An arginine in a loop is the first thing to notice on this face of the target, a bacterial transcriptional regulator of the Fis family. It holds a positive charge out toward the binder, and whatever sits opposite has to deal with that charge. The binder is a nanobody, and both chains are numbered sequentially from their first residue.

Target sequence: MRNRLKNALSLMDCQTTESLISQFLPHCFSRSSLSALAVMVLSPRDNRLLSYSVDYAQPQVTTGLLDTDASDIRQPLVQVTFSRTPTCWENLSQGSHLEDSSLKTFIRGLPANTGIHGFPFCDHEGKPAGAICRLGTDLSHKEHEKGMTAIYYRIFCHHYGTLTRRMQIRTQNQQLHKLLQLAQEKERRLEAMMTHTMVTPALSQVSAPDLSGISDLTEALDRYESDILTYRMQADNDDLKEVATKLNMSKRALVYKLKKYGYLS

Starting nanobody: QVQLVESGGGLVQAGGSLRLSCAASRSSFSVLLMGWYRQAPGKQRELVADIVENGRTKYADSVKGRFTIARDNAKNTAYLQMNSLKPEDTAVYYCNAFVQGDYSRQLWGQGTQVTVSS

Modelled complex:
Amino acid sequence: MRNRLKNALSLMDCQTTESLISQFLPHCFSRSSLSALAVMVLSPRDNRLLSYSVDYAQPQVTTGLLDTDASDIRQPLVQVTFSRTPTCWENLSQGSHLEDSSLKTFIRGLPANTGIHGFPFCDHEGKPAGAICRLGTDLSHKEHEKGMTAIYYRIFCHHYGTLTRRMQIRTQNQQLHKLLQLAQEKERRLEAMMTHTMVTPALSQVSAPDLSGISDLTEALDRYESDILTYRMQADNDDLKEVATKLNMSKRALVYKLKKYGYLS
Amino acid sequence: QVQLVESGGGLVQAGGSLRLSCAASRSSFSVLLMGWYRQAPGKQRELVADIVENGRTKYADSVKGRFTIARDNAKNTAYLQMNSLKPEDTAVYYCNAFVQGDYSRQLWGQGTQVTVSS
């Protein structure tokens, strides 16, 4: 039916991976005989699989119920995500390592012979990004290959990759903007230093020409010291031994001062 | 088309030893996890030991220190050395493997009877 195809294609209108998952799960679950349907999303920074799920007890998309440590390679959800191929566990109560897992807790509300049929998906670079996980009884790997279910899953996986590319581009643009701001600040500081050097010509060799503007001697001396240390560190490529030698100070004293002025953390 | 070929097992007196082996029959698949489960009459199947492709192992508490699992990745074969056997170790031992191929799945062997007499 063309209305079912139009509904499947509407997934491509989603602008975020979260909205894509939120549309996908209730739609596909309500047309299924599954006990639950989940999408696992790999978060490589946290080394975790983050879950979005629906079931009869919670027909709205719920997060966190199946969250798991991505390094737990004995866990079926982790195996599905990294398998790169469809994966089936016919009965999780037999032959599965579920000890102290979110999956064990989750399936307690499901039939005892519940299995998983998982479909991993990739990001725009072909790297593991997550998995669609079907939970139920009497699962068949061929069921997902037929009809509108196959179309929905293929559109989901394709558009997920499109959205991850879009997100990467946005992150790169934000990083570029930050680098431009830092470069402009560095250029402004260099211009200020060059203006100070031109106002204090080499013939005079005198310190700052207007001492009457100094109202806090400690602050003024600290500022001069900070400027000298910053300049020297940059000129000698952050070589602490070289800078300490040239400034006739101990390396320990140099490090203390650099931390005091924020050049080192 | 991948099959698990099991060997070993049988009858042994308490305190004795047995060695089980399990081989995945085809080299075209990656075997990520191999191990044994056991099932005594009237009981649910339980993990005995498993071993990941990178060599990490896991043992049930009841067999720690007595059983040792190892694998030969080139042959896709796992071995379970069972020492200091007790009558409560009597069960059918099933090889289990998680294989990755065109369709990834869990495979089970047909089972091997291990009987420990007092």
């Amino acid at each position: 039916m063309r209305n079912r195809l139009k509904n499947a294609l509407s997934l491509m209108d989603c602008q975020t991976t979260e909205s894509l998952i939120s549309q996908f799960l209730p739609h596909c679950f309500s047309r299924s005989s599954l006990s639950a349907l989940a999408v696992m999303v790999l978060s490589p920074r946290d080394n975790r699989l983050l879950s979005y799920s629906v079931d009869y007890a919670q027909p709205q998309v719920t997060t966190g119920l199946l969250d798991t440590d991505a390094s737990d390679i004995r866990q079926p959800l982790v195996q599905v995500t990294f398998s790169r191929t469809p994966t089936c566990w016919e009965n999780l109560s037999q032959g599965s390592h579920l000890e102290d897992s979110s999956l064990k807790t989750f399936i307690r509300g499901l039939p005892a012979n519940t299995g998983i049929h998982g479909f991993p998906f990739c990001d725009h670079e072909g790297k593991p990004a997550g998995a669609i996980c079907r939970l139920g009884t009497d699962l068949s790997h061929k069921e997902h290959e037929k009809g509108m279910t196959a179309i929905y899953y293929r559109i989901f996986c394709h558009h997920y990759g499109t959205l991850t590319r879009r997100m990467q581009i946005r992150t790169q643009n934000q990083q570029l903007h930050k680098l431009l701001q830092l470069a402009q600040e560095k250029e402004r500081r260099l211009e200020a230093m060059m203006t100070h050097t031109m106002v204090t010509p080499a013939l005079s060799q005198v310190s700052a020409p207007d001492l009457s503007g100094i109202s806090d001697l400690t602050e003024a001396l600290d500022r001069y010291e900070s400027d000298i240390l910053t300049y020297r560190m940059q000129a000698d490529n952050d070589d602490l031994k070289e800078v300490a030698t040239k400034l006739n100070m101990s390396k320990r004293a140099l490090v203390y001062k650099l931390k005091k002025y924020g050049y080192l953390s | 088309q991948v099959q698990l070929v099991e060997s070993g097992g049988g009858l042994v007196q308490a305190g004795g030893s047995l060695r089980l082996s399990c081989a995945a029959s085809r080299s075209s698949f990656s075997v990520l996890l191999m191990g044994w489960y056991r099932q005594a009459p009237g009981k649910q199947r339980e993990l005995v030991a498993d071993i990941v492709e990178n060599g990490r192992t896991k043992y049930a508490d009841s067999v720690k220190g007595r059983f040792t699992i190892a694998r030969d990745n080139a042959k896709n074969t796992a071995y379970l050395q069972m020492n200091s056997l007790k009558p409560e170790d009597t069960a059918v031992y099933y090889c289990n493997a998680f294989v990755q191929g065109d369709y990834s799945r869990q495979l089970w062997g047909q089972g091997t009877q291990v009987t420990v007499s007092s």

The arginine is Arg74 of the target. Near it lie Ile73 in the same loop, Gln79 on a helix, the loop from Ser83 to Pro86, the strand residues Thr87, Cys88 and Trp89, and a corner formed by Gly95 and His97. In the starting design, the binder's Asp50 (CDR2) forms a salt bridge with Arg74, while CDR3 supplies most of the rest: Phe98 lies against Gln79, Thr87 and Trp89, and Ser104 hydrogen-bonds along the strand. Every structure here is computed, and each change in binding reflects how a prediction model scores that variant's interface; nothing has been measured.

The first candidate carries Arg56→Lys and Arg105→Glu. Predicted binding is weaker, so the starting design stays the best design so far. Arg56, in CDR2, reaches Arg74 through its backbone, and Arg105, in CDR3, only grazes Cys88. The model finds no reliable placement for the variant, so its new contacts can't be read. Lysine keeps the positive charge at 56 while glutamate reverses it at 105, which perhaps makes the second edit the more disruptive, but the pair is not separated.

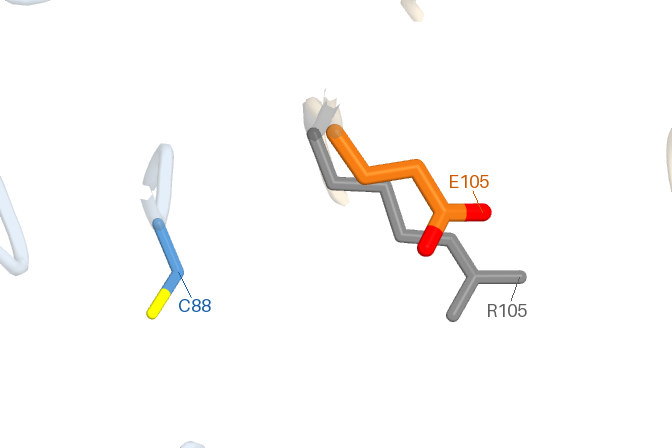
Close-up of Arg105→Glu, with the old side chain in gray, the new one in orange and the target's Cys88 in blue. Only one of the repeated predictions is pictured each time, with dashes for its possible hydrogen bonds; the text goes by what most predictions agree on, which may be fewer bonds.

Now take Leu32→Lys with Tyr103→Ile. This pair is expected to enhance affinity, and it becomes the best design so far. Residue 32, in CDR1, has no lasting contact with the target before or after. Tyr103, in CDR3, lies against Pro86, Cys88, His117 and His141 and hydrogen-bonds to His117; Ile103 merely brushes Thr85 and Pro86. Ser104 gains a hydrogen bond to Ser83, while Leu33 loses its contact with Arg74. On balance contacts are lost, so they don't explain the gain.

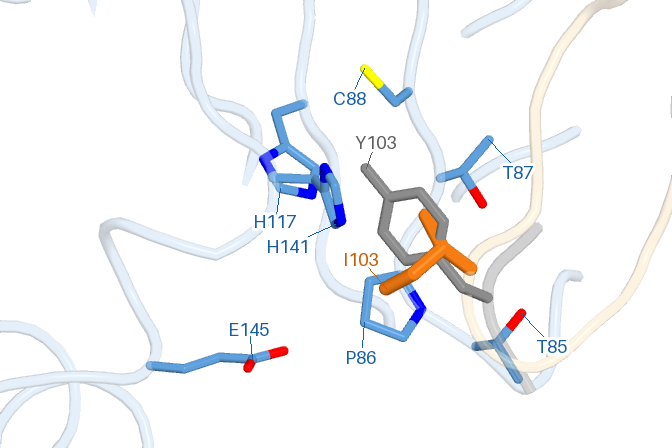
Close-up of Tyr103→Ile, with the target's Thr85, Pro86, Thr87, Cys88, His117, His141 and Glu145.

Two CDR3 edits come next, Phe98→Leu and Gln100→Leu. The combination is expected to reduce affinity and is set aside. Phe98 covers Gln79, Thr87 and Trp89; Gln100 lightly touches Ser83, Arg84 and Thr85. No trustworthy pose emerges for the variant. A likely factor is that leucine offers less surface than phenylalanine at 98, though the loss of a polar side chain at 100 may matter too.

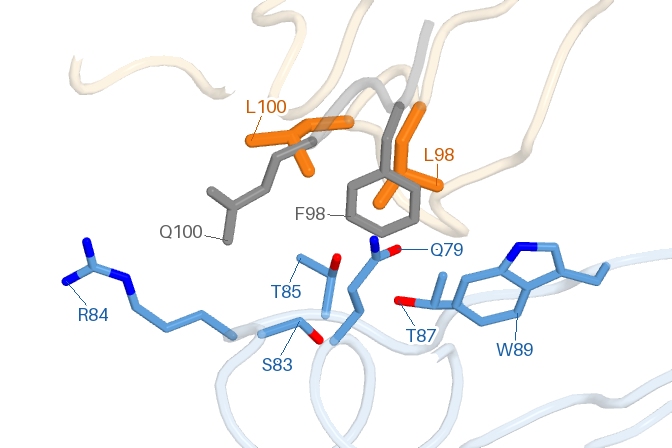
Close-up of Phe98→Leu and Gln100→Leu, with the target's Gln79, Ser83, Arg84, Thr85, Thr87 and Trp89.

Asp50→Gly and Asp102→Asn are tried together, and predicted binding is much weaker. The best design so far is unchanged. Asp50 holds Arg74 by a salt bridge and also hydrogen-bonds to His97, whereas Asp102, in CDR3, only skims Thr85 and Pro86. The variant's own pose is unreliable. Glycine has no side chain to answer Arg74's charge, which probably accounts for much of the loss, although Asp102→Asn also removes a negative charge.

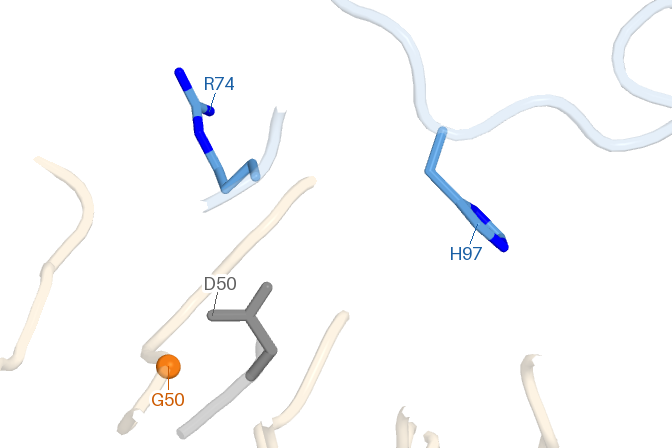
Close-up of Asp50→Gly, with the target's Arg74 and His97.

The following candidate makes two conservative edits in CDR3, Ile103→Val and Arg105→Lys. Even so, the model expects weaker binding, and the design is not kept. Ile103 sits lightly by Thr85 and Pro86, and Arg105 now has a salt bridge with the target's Glu90. Lysine keeps the positive charge, so charge alone does not explain the result. Valine's smaller size may cost some fit, but without a dependable pose this remains a guess.

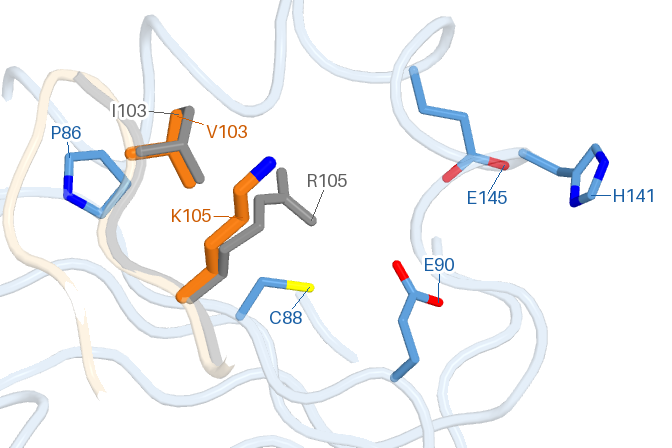
Close-up of Ile103→Val and Arg105→Lys, with the target's Pro86, Cys88, Glu90, His141 and Glu145.

With Gln100→Asp and Ile103→Leu, affinity is expected to fall sharply, and the best design so far stands. Both original residues make only light contact, Gln100 with Ser83, Arg84 and Thr85, and Ile103 with Thr85 and Pro86. Such slight contacts don't explain so large a drop, and the variant has no pose firm enough to help. Aspartate brings a new charge and leucine a different shape; either could be responsible.

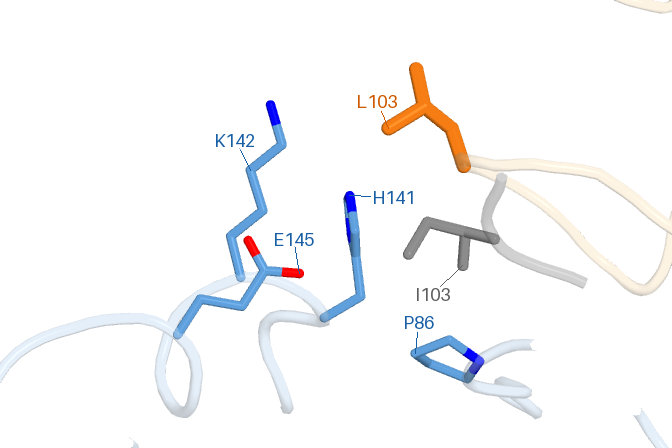
Close-up of Ile103→Leu, with the variant laid onto the earlier design's pose and the target's Pro86, His141, Lys142 and Glu145 drawn.

Arg105→Tyr and Gln106→Asn change neighboring CDR3 residues. Predicted binding is far stronger, and this is the new best design so far. Tyr105 gives up the salt bridge with Glu90 and rests on Cys88. Asn106 keeps Gln106's contact with Trp89 and adds a hydrogen bond to Gln79 and a backbone pairing with Cys88. Leu33 regains Arg74, although Lys58 now sits near that arginine with the same charge, Tyr37 loses its contacts with Gly95, and Phe98 loses Thr87. The tighter hold on the strand plausibly drives the gain, but the edits' shares are unknown.

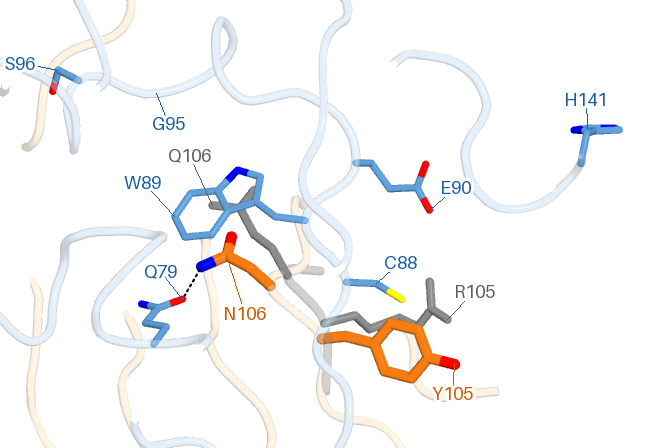
Close-up of Arg105→Tyr and Gln106→Asn, with the target's Gln79, Cys88, Trp89, Glu90, Gly95, Ser96 and His141.

Phe98→His and Ser104→Phe arrive as a pair. Affinity is expected to drop greatly, so neither is carried forward. Phe98 now covers Gln79 and Ser83. Ser104 hydrogen-bonds to Thr85, pairs by backbone with Pro86 and Cys88, and lies against Thr87. The new placement is unreliable, but a bulky, greasy phenylalanine probably suits the small, polar role of Ser104 poorly.

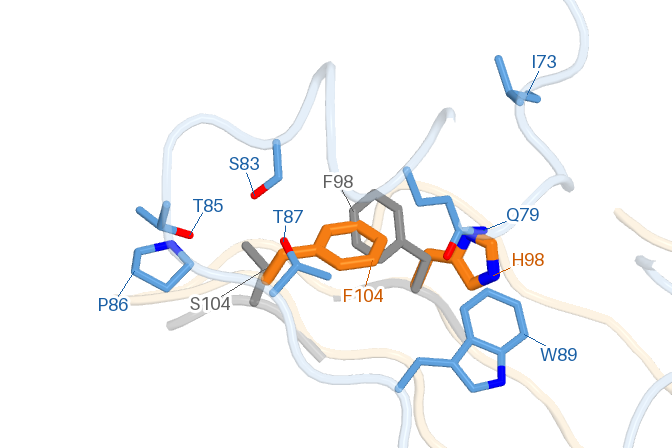
Close-up of Phe98→His and Ser104→Phe, with the variant laid onto the earlier design's pose and the target's Ile73, Gln79, Ser83, Thr85, Pro86, Thr87 and Trp89 drawn.

In the candidate with Leu33→Phe and Ile103→Leu, predicted binding is again much weaker. The best design so far keeps its place. Leu33, in CDR1, leans on Arg74, and Ile103 lightly meets Thr85, Pro86 and Cys88. Phenylalanine may be too large at 33. Leucine at 103 has now failed with two different partners, which is suggestive but doesn't isolate it.

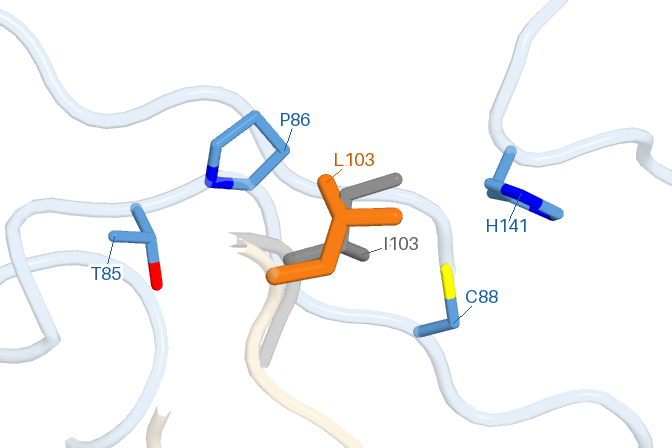
Close-up of Ile103→Leu, with the target's Thr85, Pro86, Cys88 and His141.

Next come Arg56→Ser and Asn106→Tyr. The model expects a large loss of affinity, and the design is dropped. Here the binder settles in a different pose. Ser56 forms a backbone hydrogen bond to Arg74, where Arg56 had no lasting contact. Tyr106 trades Asn106's links to Gln79, Cys88 and Trp89 for contacts with Ile73, Gln79 and Phe82, including a backbone pairing with Phe82. Tyrosine's size may be what displaces the loop; new contacts do not guarantee stronger predicted binding.

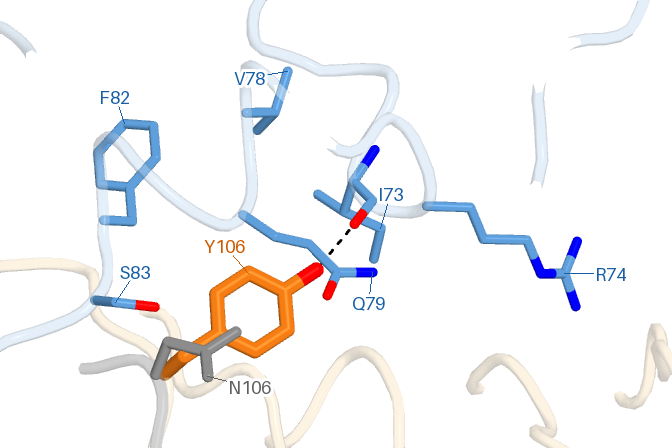
Close-up of Asn106→Tyr, with the old binder laid onto the new pose and the target's Ile73, Arg74, Val78, Gln79, Phe82 and Ser83 drawn.

Asp50→Phe and Val52→Ile both fall in CDR2. Much weaker binding is predicted, and the best design so far remains. Asp50 has its salt bridge with Arg74; Val52 just touches Ile73 and Arg74. No reliable pose shows what replaces them. Phenylalanine adds bulk but cannot balance Arg74's charge, the likelier problem of the two.

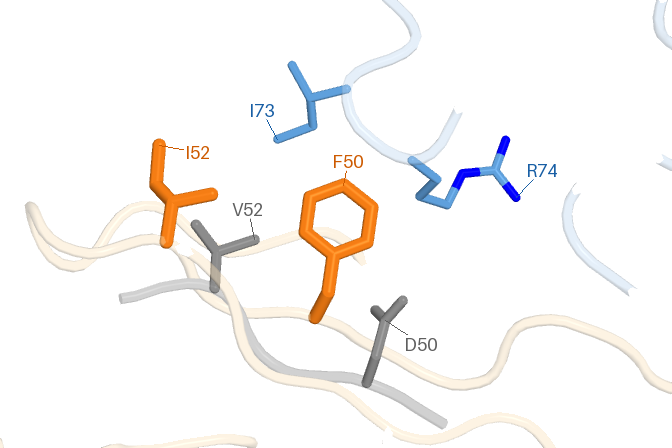
Close-up of Asp50→Phe and Val52→Ile, with the target's Ile73 and Arg74.

A subtler pair is Asp50→Asn with Asn106→Gln. It too is expected to reduce affinity by a wide margin and is rejected. Asparagine nearly matches aspartate in size but lacks its charge, so losing the salt bridge with Arg74 is a reasonable explanation. Yet Asn106, which contacts Gln79, Cys88 and Trp89, changes as well, and the variant's pose is too uncertain to divide the blame.

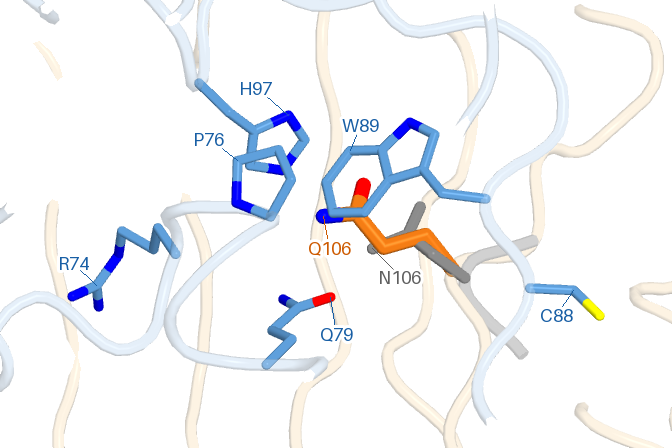
Close-up of Asn106→Gln, with the variant laid onto the earlier design's pose and the target's Arg74, Pro76, Gln79, Cys88, Trp89 and His97 drawn.

Asp50→Tyr and Ser104→Pro strike two anchors at once. Predicted affinity is far lower, and the best design so far does not change. Tyrosine cannot replace aspartate's charge opposite Arg74. Proline lacks both serine's hydroxyl and a backbone NH, so it is poorly equipped for Ser104's bonds with Thr85, Pro86 and Cys88. Either loss could matter; the pose is not dependable enough to weigh them.

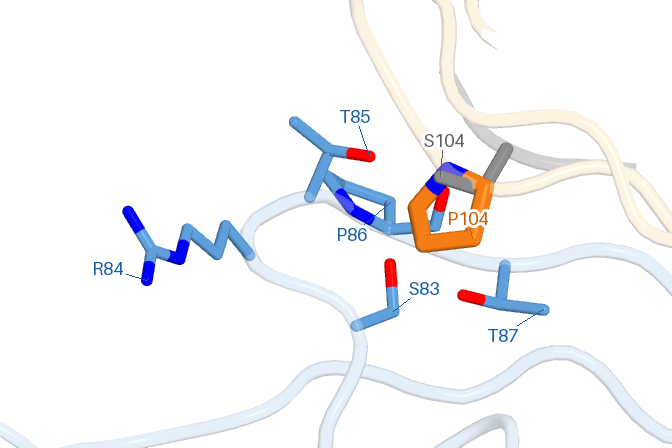
Close-up of Ser104→Pro, with the variant laid onto the earlier design's pose and the target's Ser83, Arg84, Thr85, Pro86 and Thr87 drawn.

Ser28→Asp and Ser30→Ile are both in CDR1. Together they are expected to enhance affinity, and the pair joins the best design so far. Neither position has a lasting contact with the target before or after the change. The contacts therefore offer no explanation, and nothing shows which edit helps.

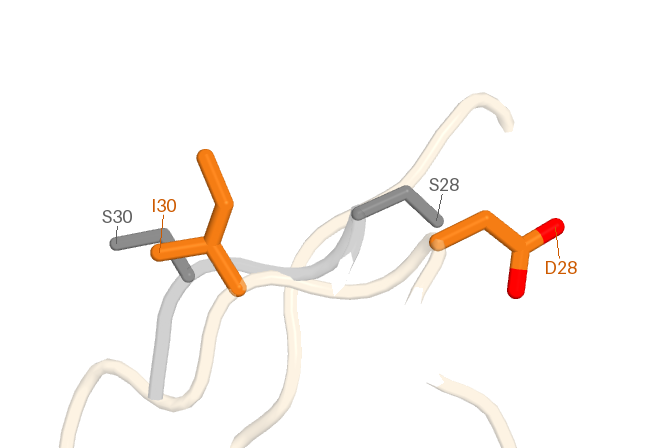
Close-up of Ser28→Asp and Ser30→Ile, with no target residue close enough to be drawn.

Consider Leu33→Val with Phe98→Ser. Binding is predicted to be much weaker, so both are discarded. Val33 keeps Arg74 but loses Ile73. Ser98 replaces Phe98's cover over Gln79 and Thr87 with a hydrogen bond to Gln79. Tyr37 gains contacts with Ser96 and His97, but Tyr105 loses Cys88 and Asn106 loses its bond to Gln79. Both edits shrink a greasy side chain, and the lost cover probably outweighs the new polar contacts.

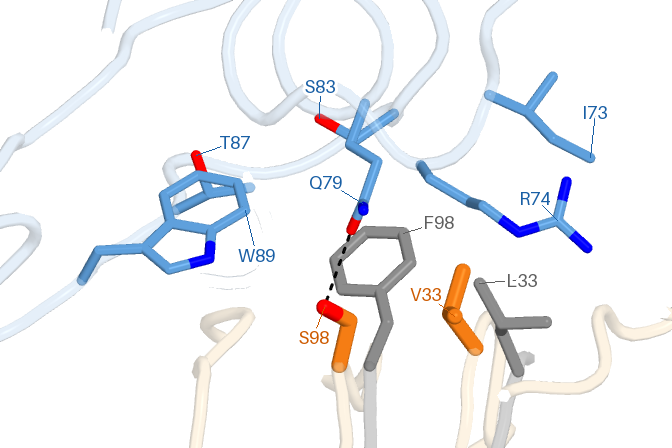
Close-up of Leu33→Val and Phe98→Ser, with the target's Ile73, Arg74, Gln79, Ser83, Thr87 and Trp89.

Val52→Phe and Ile103→Tyr both add an aromatic ring. The model nevertheless expects a large fall in affinity, and the edits are not kept. Phe52 spreads over Ile73 and Arg74. Tyr103 reaches Pro86, Thr87 and His117, with a hydrogen bond to His117, but Ile103's contact with His141 goes, as does Gly101's backbone bond to Thr85. The extra bulk may disturb the neighboring loop, though the gains and losses listed don't settle it.

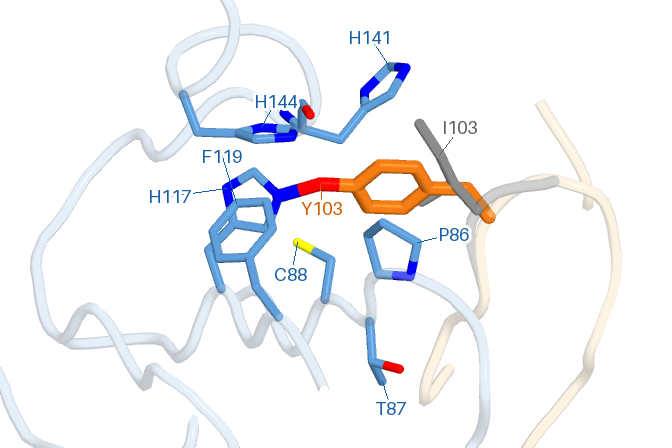
Close-up of Ile103→Tyr, with the target's Pro86, Thr87, Cys88, His117, Phe119, His141 and His144.

The best design overall is therefore the one carrying Ser28→Asp, Ser30→Ile, Leu32→Lys, Tyr103→Ile, Arg105→Tyr and Gln106→Asn. Its predicted binding is far stronger than that of the starting design, and the model is confident in its interface.

Final nanobody: QVQLVESGGGLVQAGGSLRLSCAASRSDFIVKLMGWYRQAPGKQRELVADIVENGRTKYADSVKGRFTIARDNAKNTAYLQMNSLKPEDTAVYYCNAFVQGDISYNLWGQGTQVTVSS

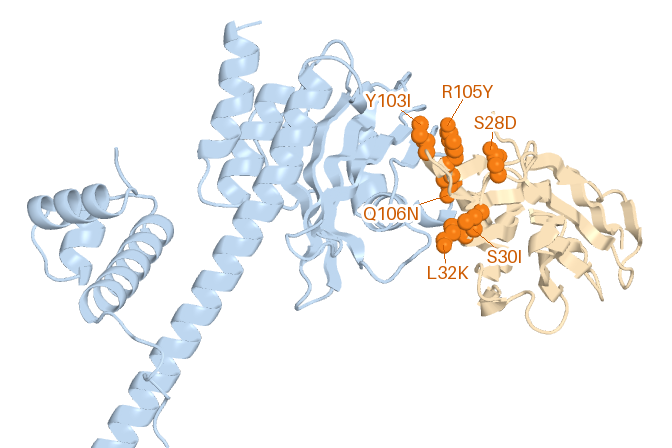
The whole final complex, with the target in pale blue, the binder in pale orange and the side chains that differ from the start as orange spheres.

What does this target want from a binder? The predictions favor a negative charge at binder position 50, facing the target's Arg74: glycine, phenylalanine, asparagine and tyrosine all do much worse there, though each is tested alongside another edit. At 98 they favor a large, greasy phenylalanine over Gln79 and Thr87; leucine, histidine and serine all accompany losses. Position 104 appears to need a small, polar serine that can bond along the strand, so phenylalanine and proline are best avoided.

At 106, asparagine looks best, linking Gln79, Cys88 and Trp89, while tyrosine comes with a shifted pose. Tyrosine at 105, resting on Cys88, belongs to the most helpful pair; arginine gives way to it, and glutamate and lysine appear only in weaker candidates. Isoleucine is the favored choice at 103, ahead of valine, leucine and tyrosine, for reasons the contacts leave open. Leucine at 33 and valine at 52 are also best left alone, since every candidate that changes them loses ground.

The edits at 28, 30 and 32 accompany gains without touching the target, so they are worth keeping but not worth explaining too firmly. Above all, the predictions reward a few well-matched contacts over sheer bulk or number. Testing the paired edits singly would show which ones truly carry the effect.